Tuning a minibinder against a cupin barrel protein

The target is a Cupin 2 conserved barrel domain protein from Peptoniphilaceae: MEVFNLFDHIRFSDLEEVEEGIFENEKVRALRTMSLNQVTDFMIQDEDEFVILMDGFASIETESEIVRMKKGDFLFIPKGLRHRVIDQDKALWFCLFVK

The starting minibinder has 87 residues: NLFAEFLEKIVKRYGKDNEEMRKYYEQAVRHANLLRIALYDGEEYTEEYAREAYRYFNKIYPFIPEKDKPEIKKDFDELMEEVTKPR

The two are predicted to dock like this:
């Protein structure tokens, strides 16, 4: 078993969000995302996603609402939901996709 | 829309094989579009969105040939003026 600490070696880039794989098997995929200020494109995912904002600020925009998030907030993003990420400020994400 | 058209023009001309330039430009346009939406919704001028749009635009500038820079700058400034016009 290997320990991954989400708060170790945090880095941000002007160029893009920084993504790192943590764990993956046939059931789940876990990653860390570190986002300085990027606005993502709208996306539709074919997997359910559970996210935790571990530090910083961000918002999730859907067609019907904007969900503002702060440190410690958990959000479920169901597959098929069109969304993007906005208003990121040194956002540190834990993301779990369920296959 | 005007932001998507401008982005496509720049990417086709200068950024086809330059992923870095394309990513910076995409962020400039996305922040400018958020500014436009915020202003349309009756919110006050959003200084952070405008600042980020210009900051990212300035990161693409080194990739533009010197002869083309004045036109591209003018076009971007016009887009930003359009989005910041009083309602």
């Amino acid at each position: 078993m290997e320990v991954f600490n989400l708060f170790d070696h945090i880095r941000f880039s002007d160029l893009e969000e920084v993504e790192e794989g943590i764990f993956e098997n046939e059931k789940v995929r876990a990653l860390r995302t570190m986002s300085l200020n990027q606005v993502t494109d709208f996306m539709i995912q074919d997997e359910d996603e559970f996210v935790i904002l571990m530090d910083g600020f961000a918002s999730i925009e859907t067609e019907s609402e904007i969900v503002r998030m702060k440190k410690g907030d958990f959000l479920f993003i169901p597959k098929g939901l069109r969304h993007r990420v906005i208003d990121q400020d040194k956002a540190l994400w834990f993301c779990l996709f369920v296959k | 829309n005007l932001f998507a058209e401008f982005l496509e023009k720049i990417v086709k001309r200068y950024g086809k094989d330059n992923e870095e330039m394309r990513k910076y430009y995409e962020q400039a346009v996305r922040h400018a579009n958020l500014l436009r939406i915020a202003l349309y919704d009756g919110e006050e001028y959003t200084e952070e969105y405008a600042r980020e749009a210009y900051r990212y635009f300035n990161k693409i500038y080194p990739f533009i040939p010197e002869k083309d820079k004045p036109e591209i700058k003018k076009d971007f400034d016009e887009l930003m003026e359009e989005v910041t016009k009083p309602r």

The site is mostly loops, with acidic target residues such as Asp14, Glu16 and Asp87, polar Asn37, and hydrophobic Leu15, Val39 and Ile86. The binder meets it with helices 2 and 3. All structures and effects here come from computer predictions, and none is measured. Each round mutates the best binder so far, called the template, and is compared with it.

Let's talk about E20K in round 1. It is predicted to hurt binding badly. The binder's Glu20, on helix 2, rests against target Leu15, but with lysine there the model finds no convincing bound arrangement. That contact alone doesn't explain so large an effect.

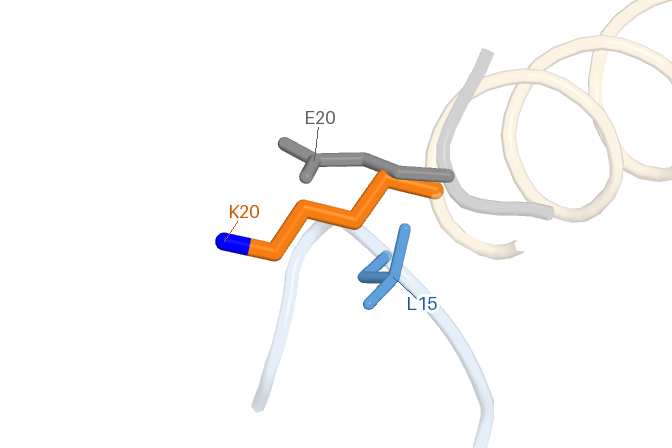
E20K overlaid on the template's pose near target Leu15, with the old side chain gray, the new one orange and target residues blue. In every panel, a dashed line is a polar contact in that particular model; the text counts only contacts that most of the models share.

Owing to E20K/E52L in round 2, the modelled complex weakens sharply and has no reliable geometry. The added mutation, on helix 3, removes the hydrogen bond from binder Glu52 to target Asn37, and it does not rescue E20K.

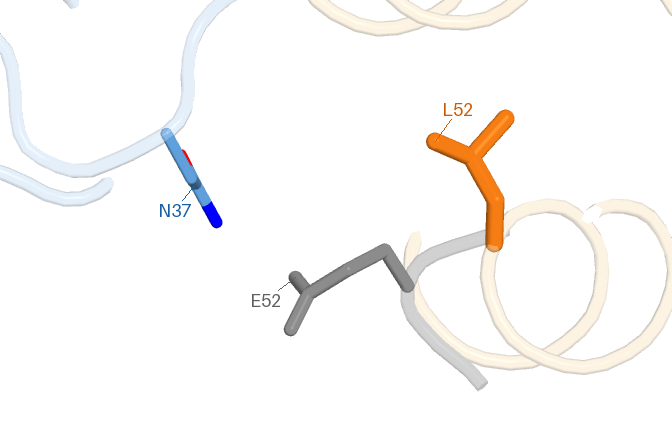
E52L overlaid on the template's pose beside target Asn37.

From what the model says in round 3, E52L alone likely diminishes binding greatly. Leucine cannot hydrogen bond to target Asn37 through its side chain, and the binder's placement becomes uncertain, suggesting that this template relies on the polar link.

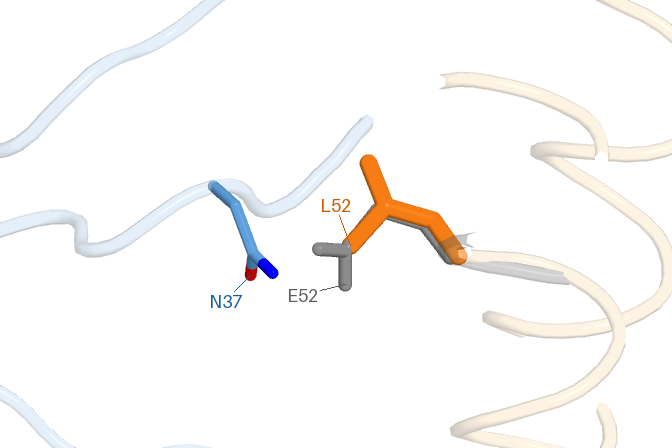
E52L and target Asn37, shown in the template's pose.

What L34P/E52L produces in round 4 is much weaker predicted binding. The binder's Leu34, on helix 2, sits against target Val39 and Ile86. Proline could disrupt that helix, but E52L is already damaging here, so proline's share is unknown.

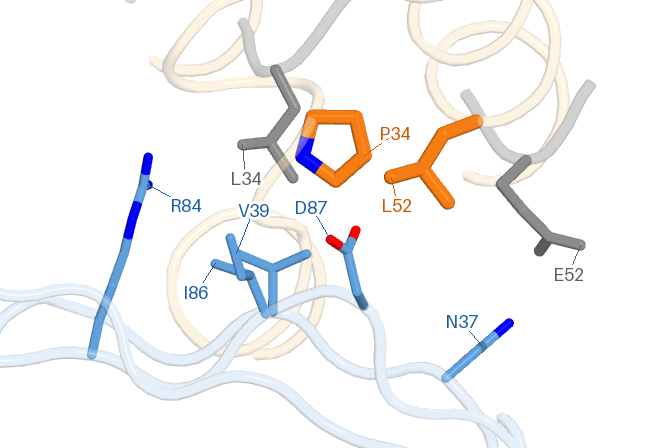
L34P/E52L overlaid on the template's pose near target Asn37, Val39 and Ile86.

In round 5, E20K/E48R improves predicted binding and becomes the template. The binder's Lys20 touches target Leu15 as glutamate did. On helix 3, Glu48 had no lasting partner, whereas Arg48 hydrogen bonds to the backbone of target Gln88. Comparison with round 1 credits E48R, perhaps because a long, positive side chain suits a target loop bearing Asp87 and Asp89.

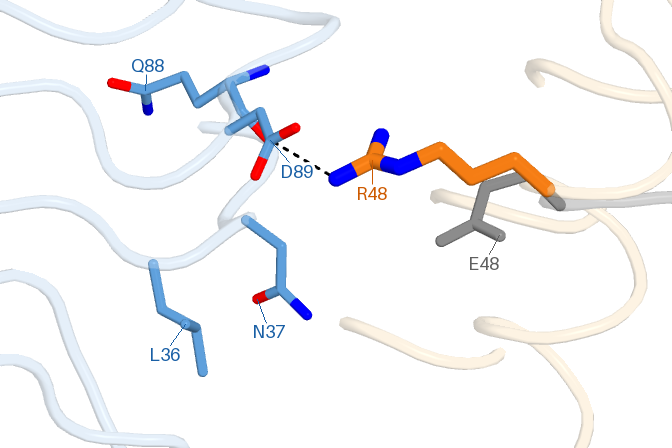
E48R with target Leu36, Asn37, Gln88 and Asp89.

Let's talk about Y49N/K59R in round 6. The pair is predicted to help binding and is carried forward. On binder helix 3, Asn49 keeps tyrosine's hydrogen bond to target Asp87, and Arg59 keeps lysine's salt bridge to target Asp14, though each gives up some packing.

Elsewhere, binder Tyr24 gains a hydrogen bond to target Asp14, and the binder's Leu39 and Tyr40 settle against target Ser64 and Ile86, respectively. Binder Leu34 loses touch with target Val39. The interface may be shifting a little, but this round cannot say which mutation is responsible.

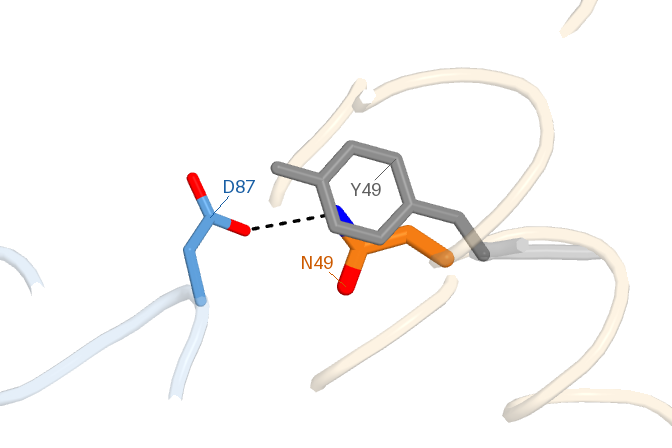
Y49N beside target Asp87.

Owing to Y24N/Y45E in round 7, the predicted complex is far weaker. Two binder rings disappear: Tyr24, which lies against target Asp14 and Leu15, and Tyr45 on helix 3, which meets target Arg68 and Asp87. Lost packing or an added negative charge near an acidic loop could be to blame.

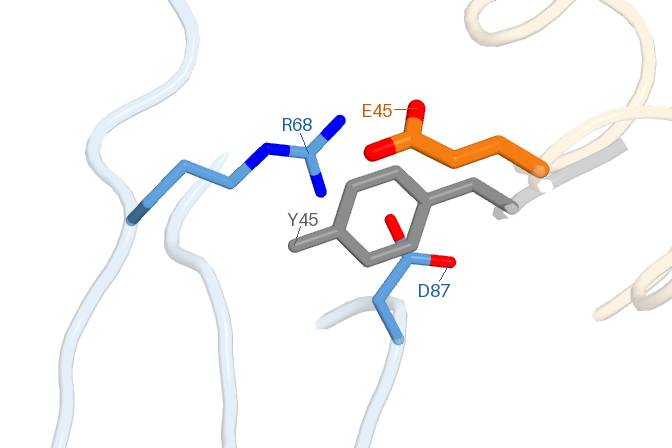
Y45E overlaid on the template's pose near target Arg68 and Asp87.

According to the model, Y40R/Y56F in round 8 likely diminishes binding severely. The binder's loop residue Tyr40 covers target Ile86 and hydrogen bonds to target Asp87. On helix 3, Tyr56 hydrogen bonds to the target's Asn37 and Asp14 backbone. Arginine replaces one ring and phenylalanine lacks the other's hydroxyl, so either could be costly.

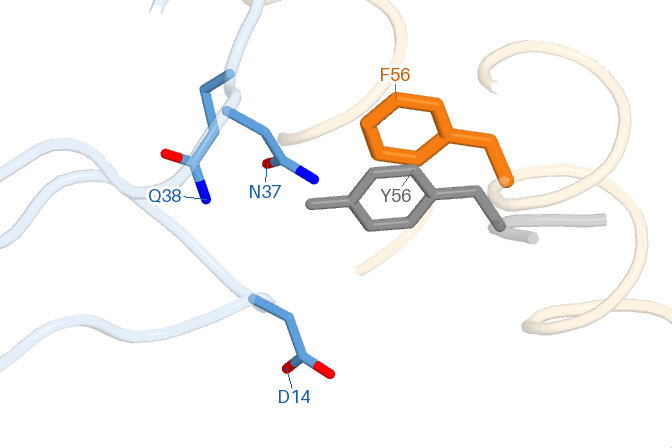
Y56F in the template's pose with target Asp14, Asn37 and Gln38.

What Y40W/N49F produces in round 9 is far weaker computed binding. Both original binder residues hydrogen bond to target Asp87. Bulkier, greasier rings may crowd that carboxylate or deprive it of partners, though there is no trustworthy structure to confirm this.

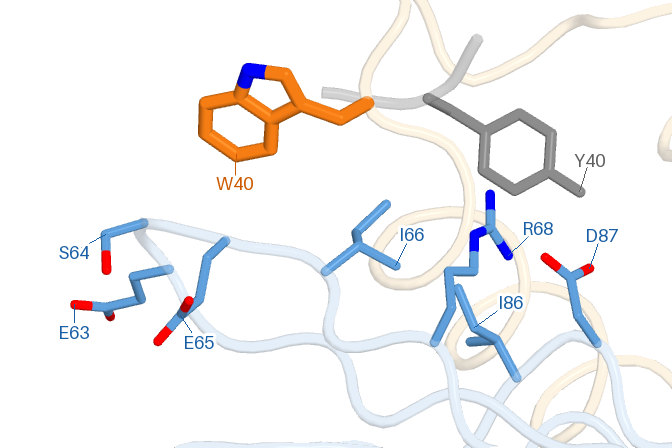
Y40W overlaid on the template's pose near target Ile66, Arg68, Ile86 and Asp87.

In round 10, R59K has essentially no effect on predicted binding, and the template keeps Arg59. Either positive side chain forms the salt bridge to target Asp14. Lysine adds packing there, while binder Tyr24 loses its hydrogen bond and Tyr56 its packing to that same aspartate. This reversal points to Y49N as the likely source of the gain in round 6.

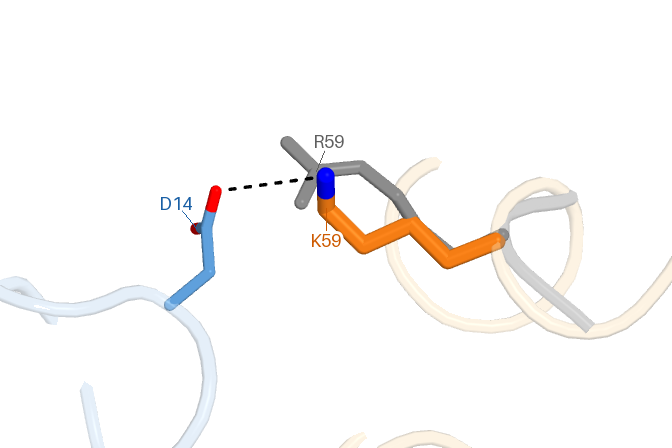
R59K beside target Asp14.

Let's talk about E52L in round 11. This time it is predicted to help binding, and it joins the template. The binder's Leu52 stays against target Asn37 without glutamate's hydrogen bond. The same mutation was very damaging in round 3, so context matters. Perhaps the contacts gained since then make that bond dispensable, letting the binder benefit from shedding a negative charge near an acidic surface.

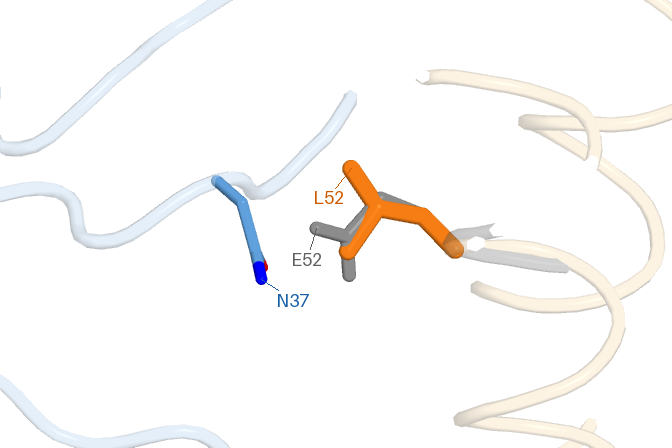
E52L beside target Asn37.

Owing to L52F in round 12, the modelled complex weakens greatly. The binder's leucine fits against target Asn37, but with phenylalanine no dependable arrangement emerges. The larger, stiffer ring may not fit the space.

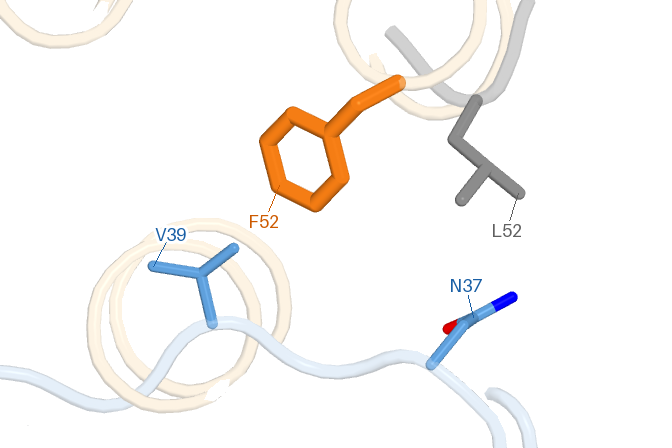
L52F overlaid on the template's pose near target Asn37 and Val39.

From what the model says in round 13, K23F/Y45V likely diminishes binding by a wide margin. The binder's Lys23, on helix 2, lies along target Leu15 and forms a salt bridge with target Glu16, which phenylalanine cannot do. Valine also has less reach than binder Tyr45 toward target Arg68 and Asp87. The two effects are not separated.

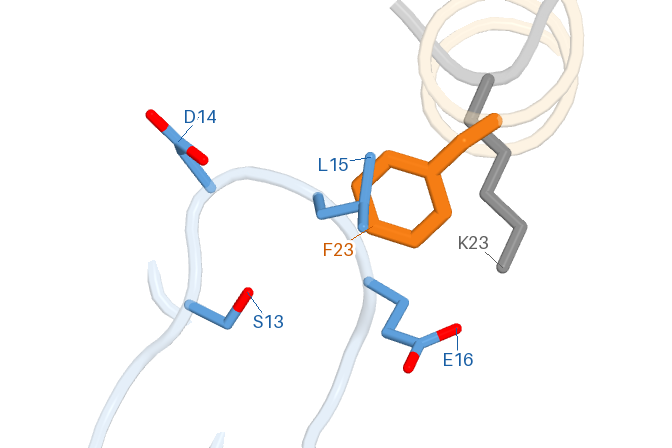
K23F in the template's pose with target Asp14, Leu15 and Glu16.

What L34W/L52N produces in round 14 is much weaker predicted binding. The binder's Leu34 touches target Ile86, and its Leu52 touches target Asn37. Tryptophan may be too large for the first spot, or asparagine, which is less favorable in helices, may serve poorly in the second.

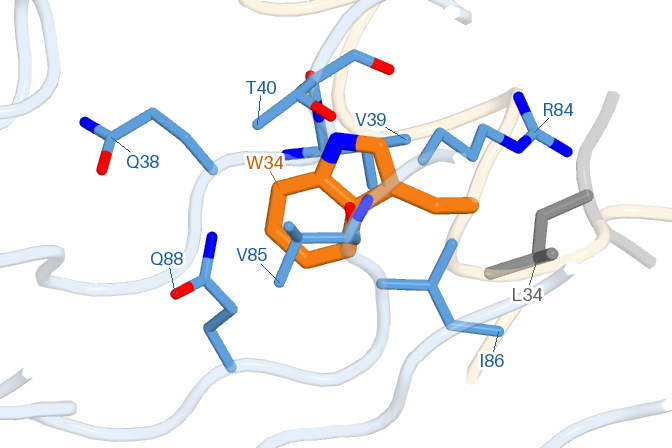
L34W overlaid on the template's pose near target Val39, Arg84 and Ile86.

In round 15, L39S/R55H sharply weakens predicted binding. The binder's loop residue Leu39 nestles against target Ser64, Glu65 and Ile66, a surface that small, polar serine would struggle to cover. Arg55 on helix 3 initially paired with target Asp14 but now has no consistent partner. That makes L39S the likelier cause, though it is not tested alone.

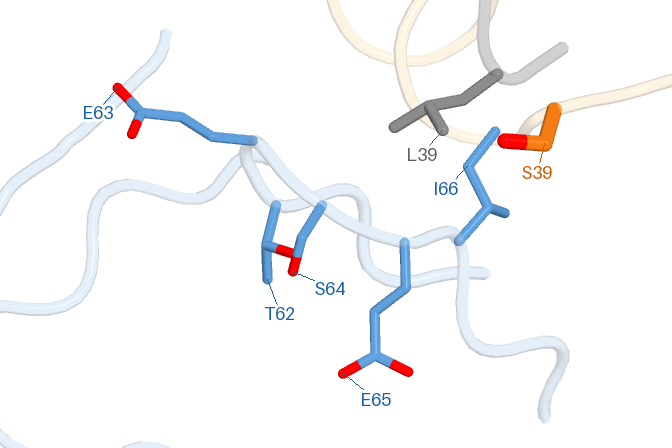
L39S in the template's pose with target Ser64, Glu65 and Ile66.

Let's talk about K20Y in round 16. It is expected to hurt binding badly. Both glutamate and lysine at this binder position can rest on target Leu15, depending on the template. A broad ring may fit less easily than those flexible chains, but the contacts offer no firm explanation.

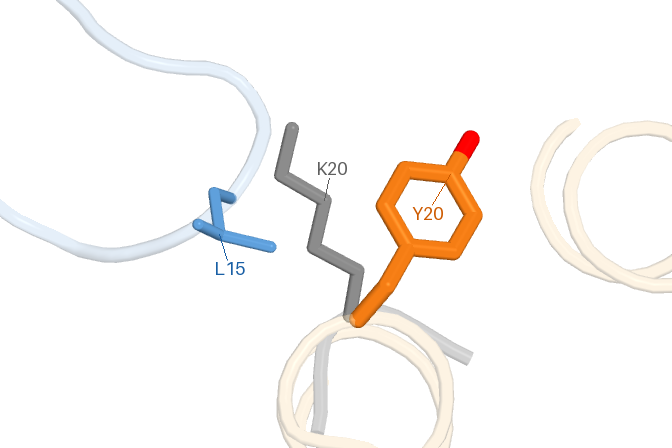
K20Y overlaid on the template's pose beside target Leu15.

Owing to R30F/Y45F in round 17, the computed complex becomes far weaker. The binder's Arg30, on helix 2, hydrogen bonds to the backbone of target Val39 and leans on target Asp41. Phenylalanine offers neither that bond nor a positive charge. Y45F removes only a hydroxyl, so R30F is the more plausible, though unproven, cause.

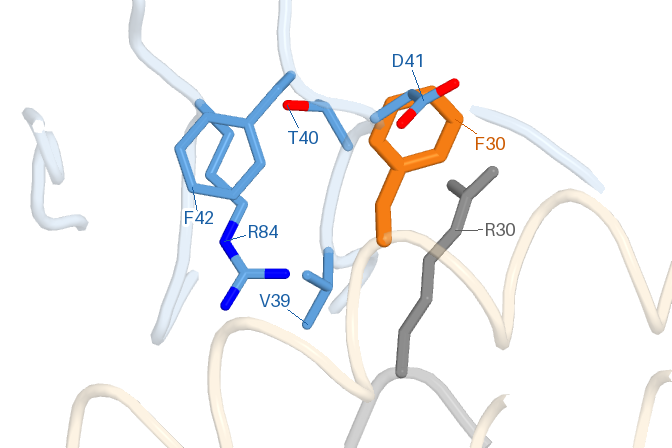
R30F in the template's pose with target Val39, Thr40 and Asp41.

By the model's account, Y45S/R59K in round 18 likely leaves binding about the same, so the template stands. Binder Ser45 only grazes target Asp87, where tyrosine lay against both it and target Arg68. Binder Lys59 preserves the contacts with target Asp14, while binder Leu39 slips off target Ser64. The ring at position 45 therefore seems dispensable. This casts suspicion on the partner mutations in rounds 7, 13 and 17, although those rounds use different replacements for Tyr45.

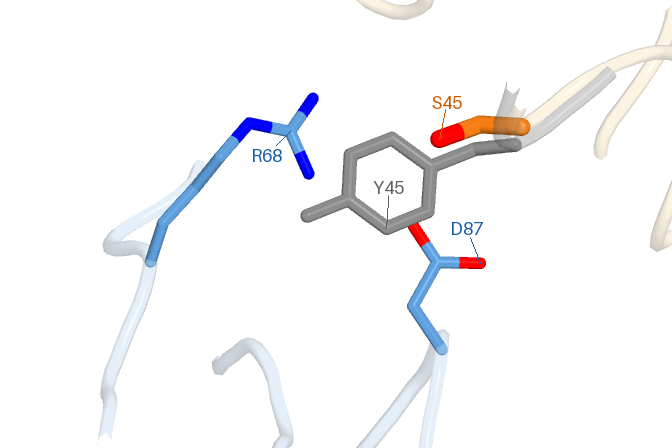
Y45S with target Arg68 and Asp87.

The best design overall carries E20K/E48R/Y49N/E52L/K59R, has a confidently modelled interface, and is predicted to bind far better than the start: NLFAEFLEKIVKRYGKDNEKMRKYYEQAVRHANLLRIALYDGEEYTERNARLAYRYFNRIYPFIPEKDKPEIKKDFDELMEEVTKPR

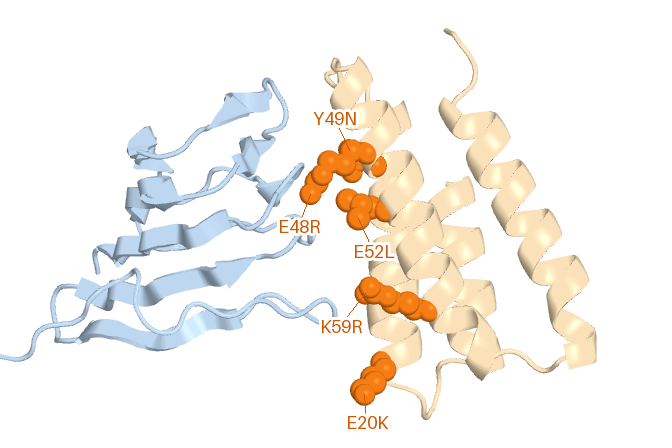
The whole final complex, with the target pale blue, the binder pale orange and side chains that differ from the start as orange spheres.

The predictions favor a binder that meets this target's acidic loops with positive charges and hydrogen bonds. That means arginine at binder position 48 for target Gln88 and Asp89, compact asparagine at 49 for target Asp87, and either lysine or arginine at 59 for target Asp14. Leucine is favored at 52, against target Asn37, but only in the template carrying the other changes.

On the less direct evidence of paired mutations, they also favor keeping the binder's Lys23 and Arg30 for polar links, Tyr24, Tyr40 and Tyr56 for combined packing and hydrogen bonding, and Leu34 and Leu39 for hydrophobic contact with target Ile86 and Ile66. They argue against new or larger aromatic rings, most directly at binder positions 20 and 52, and against assuming that a mutation's effect carries over from one template to another.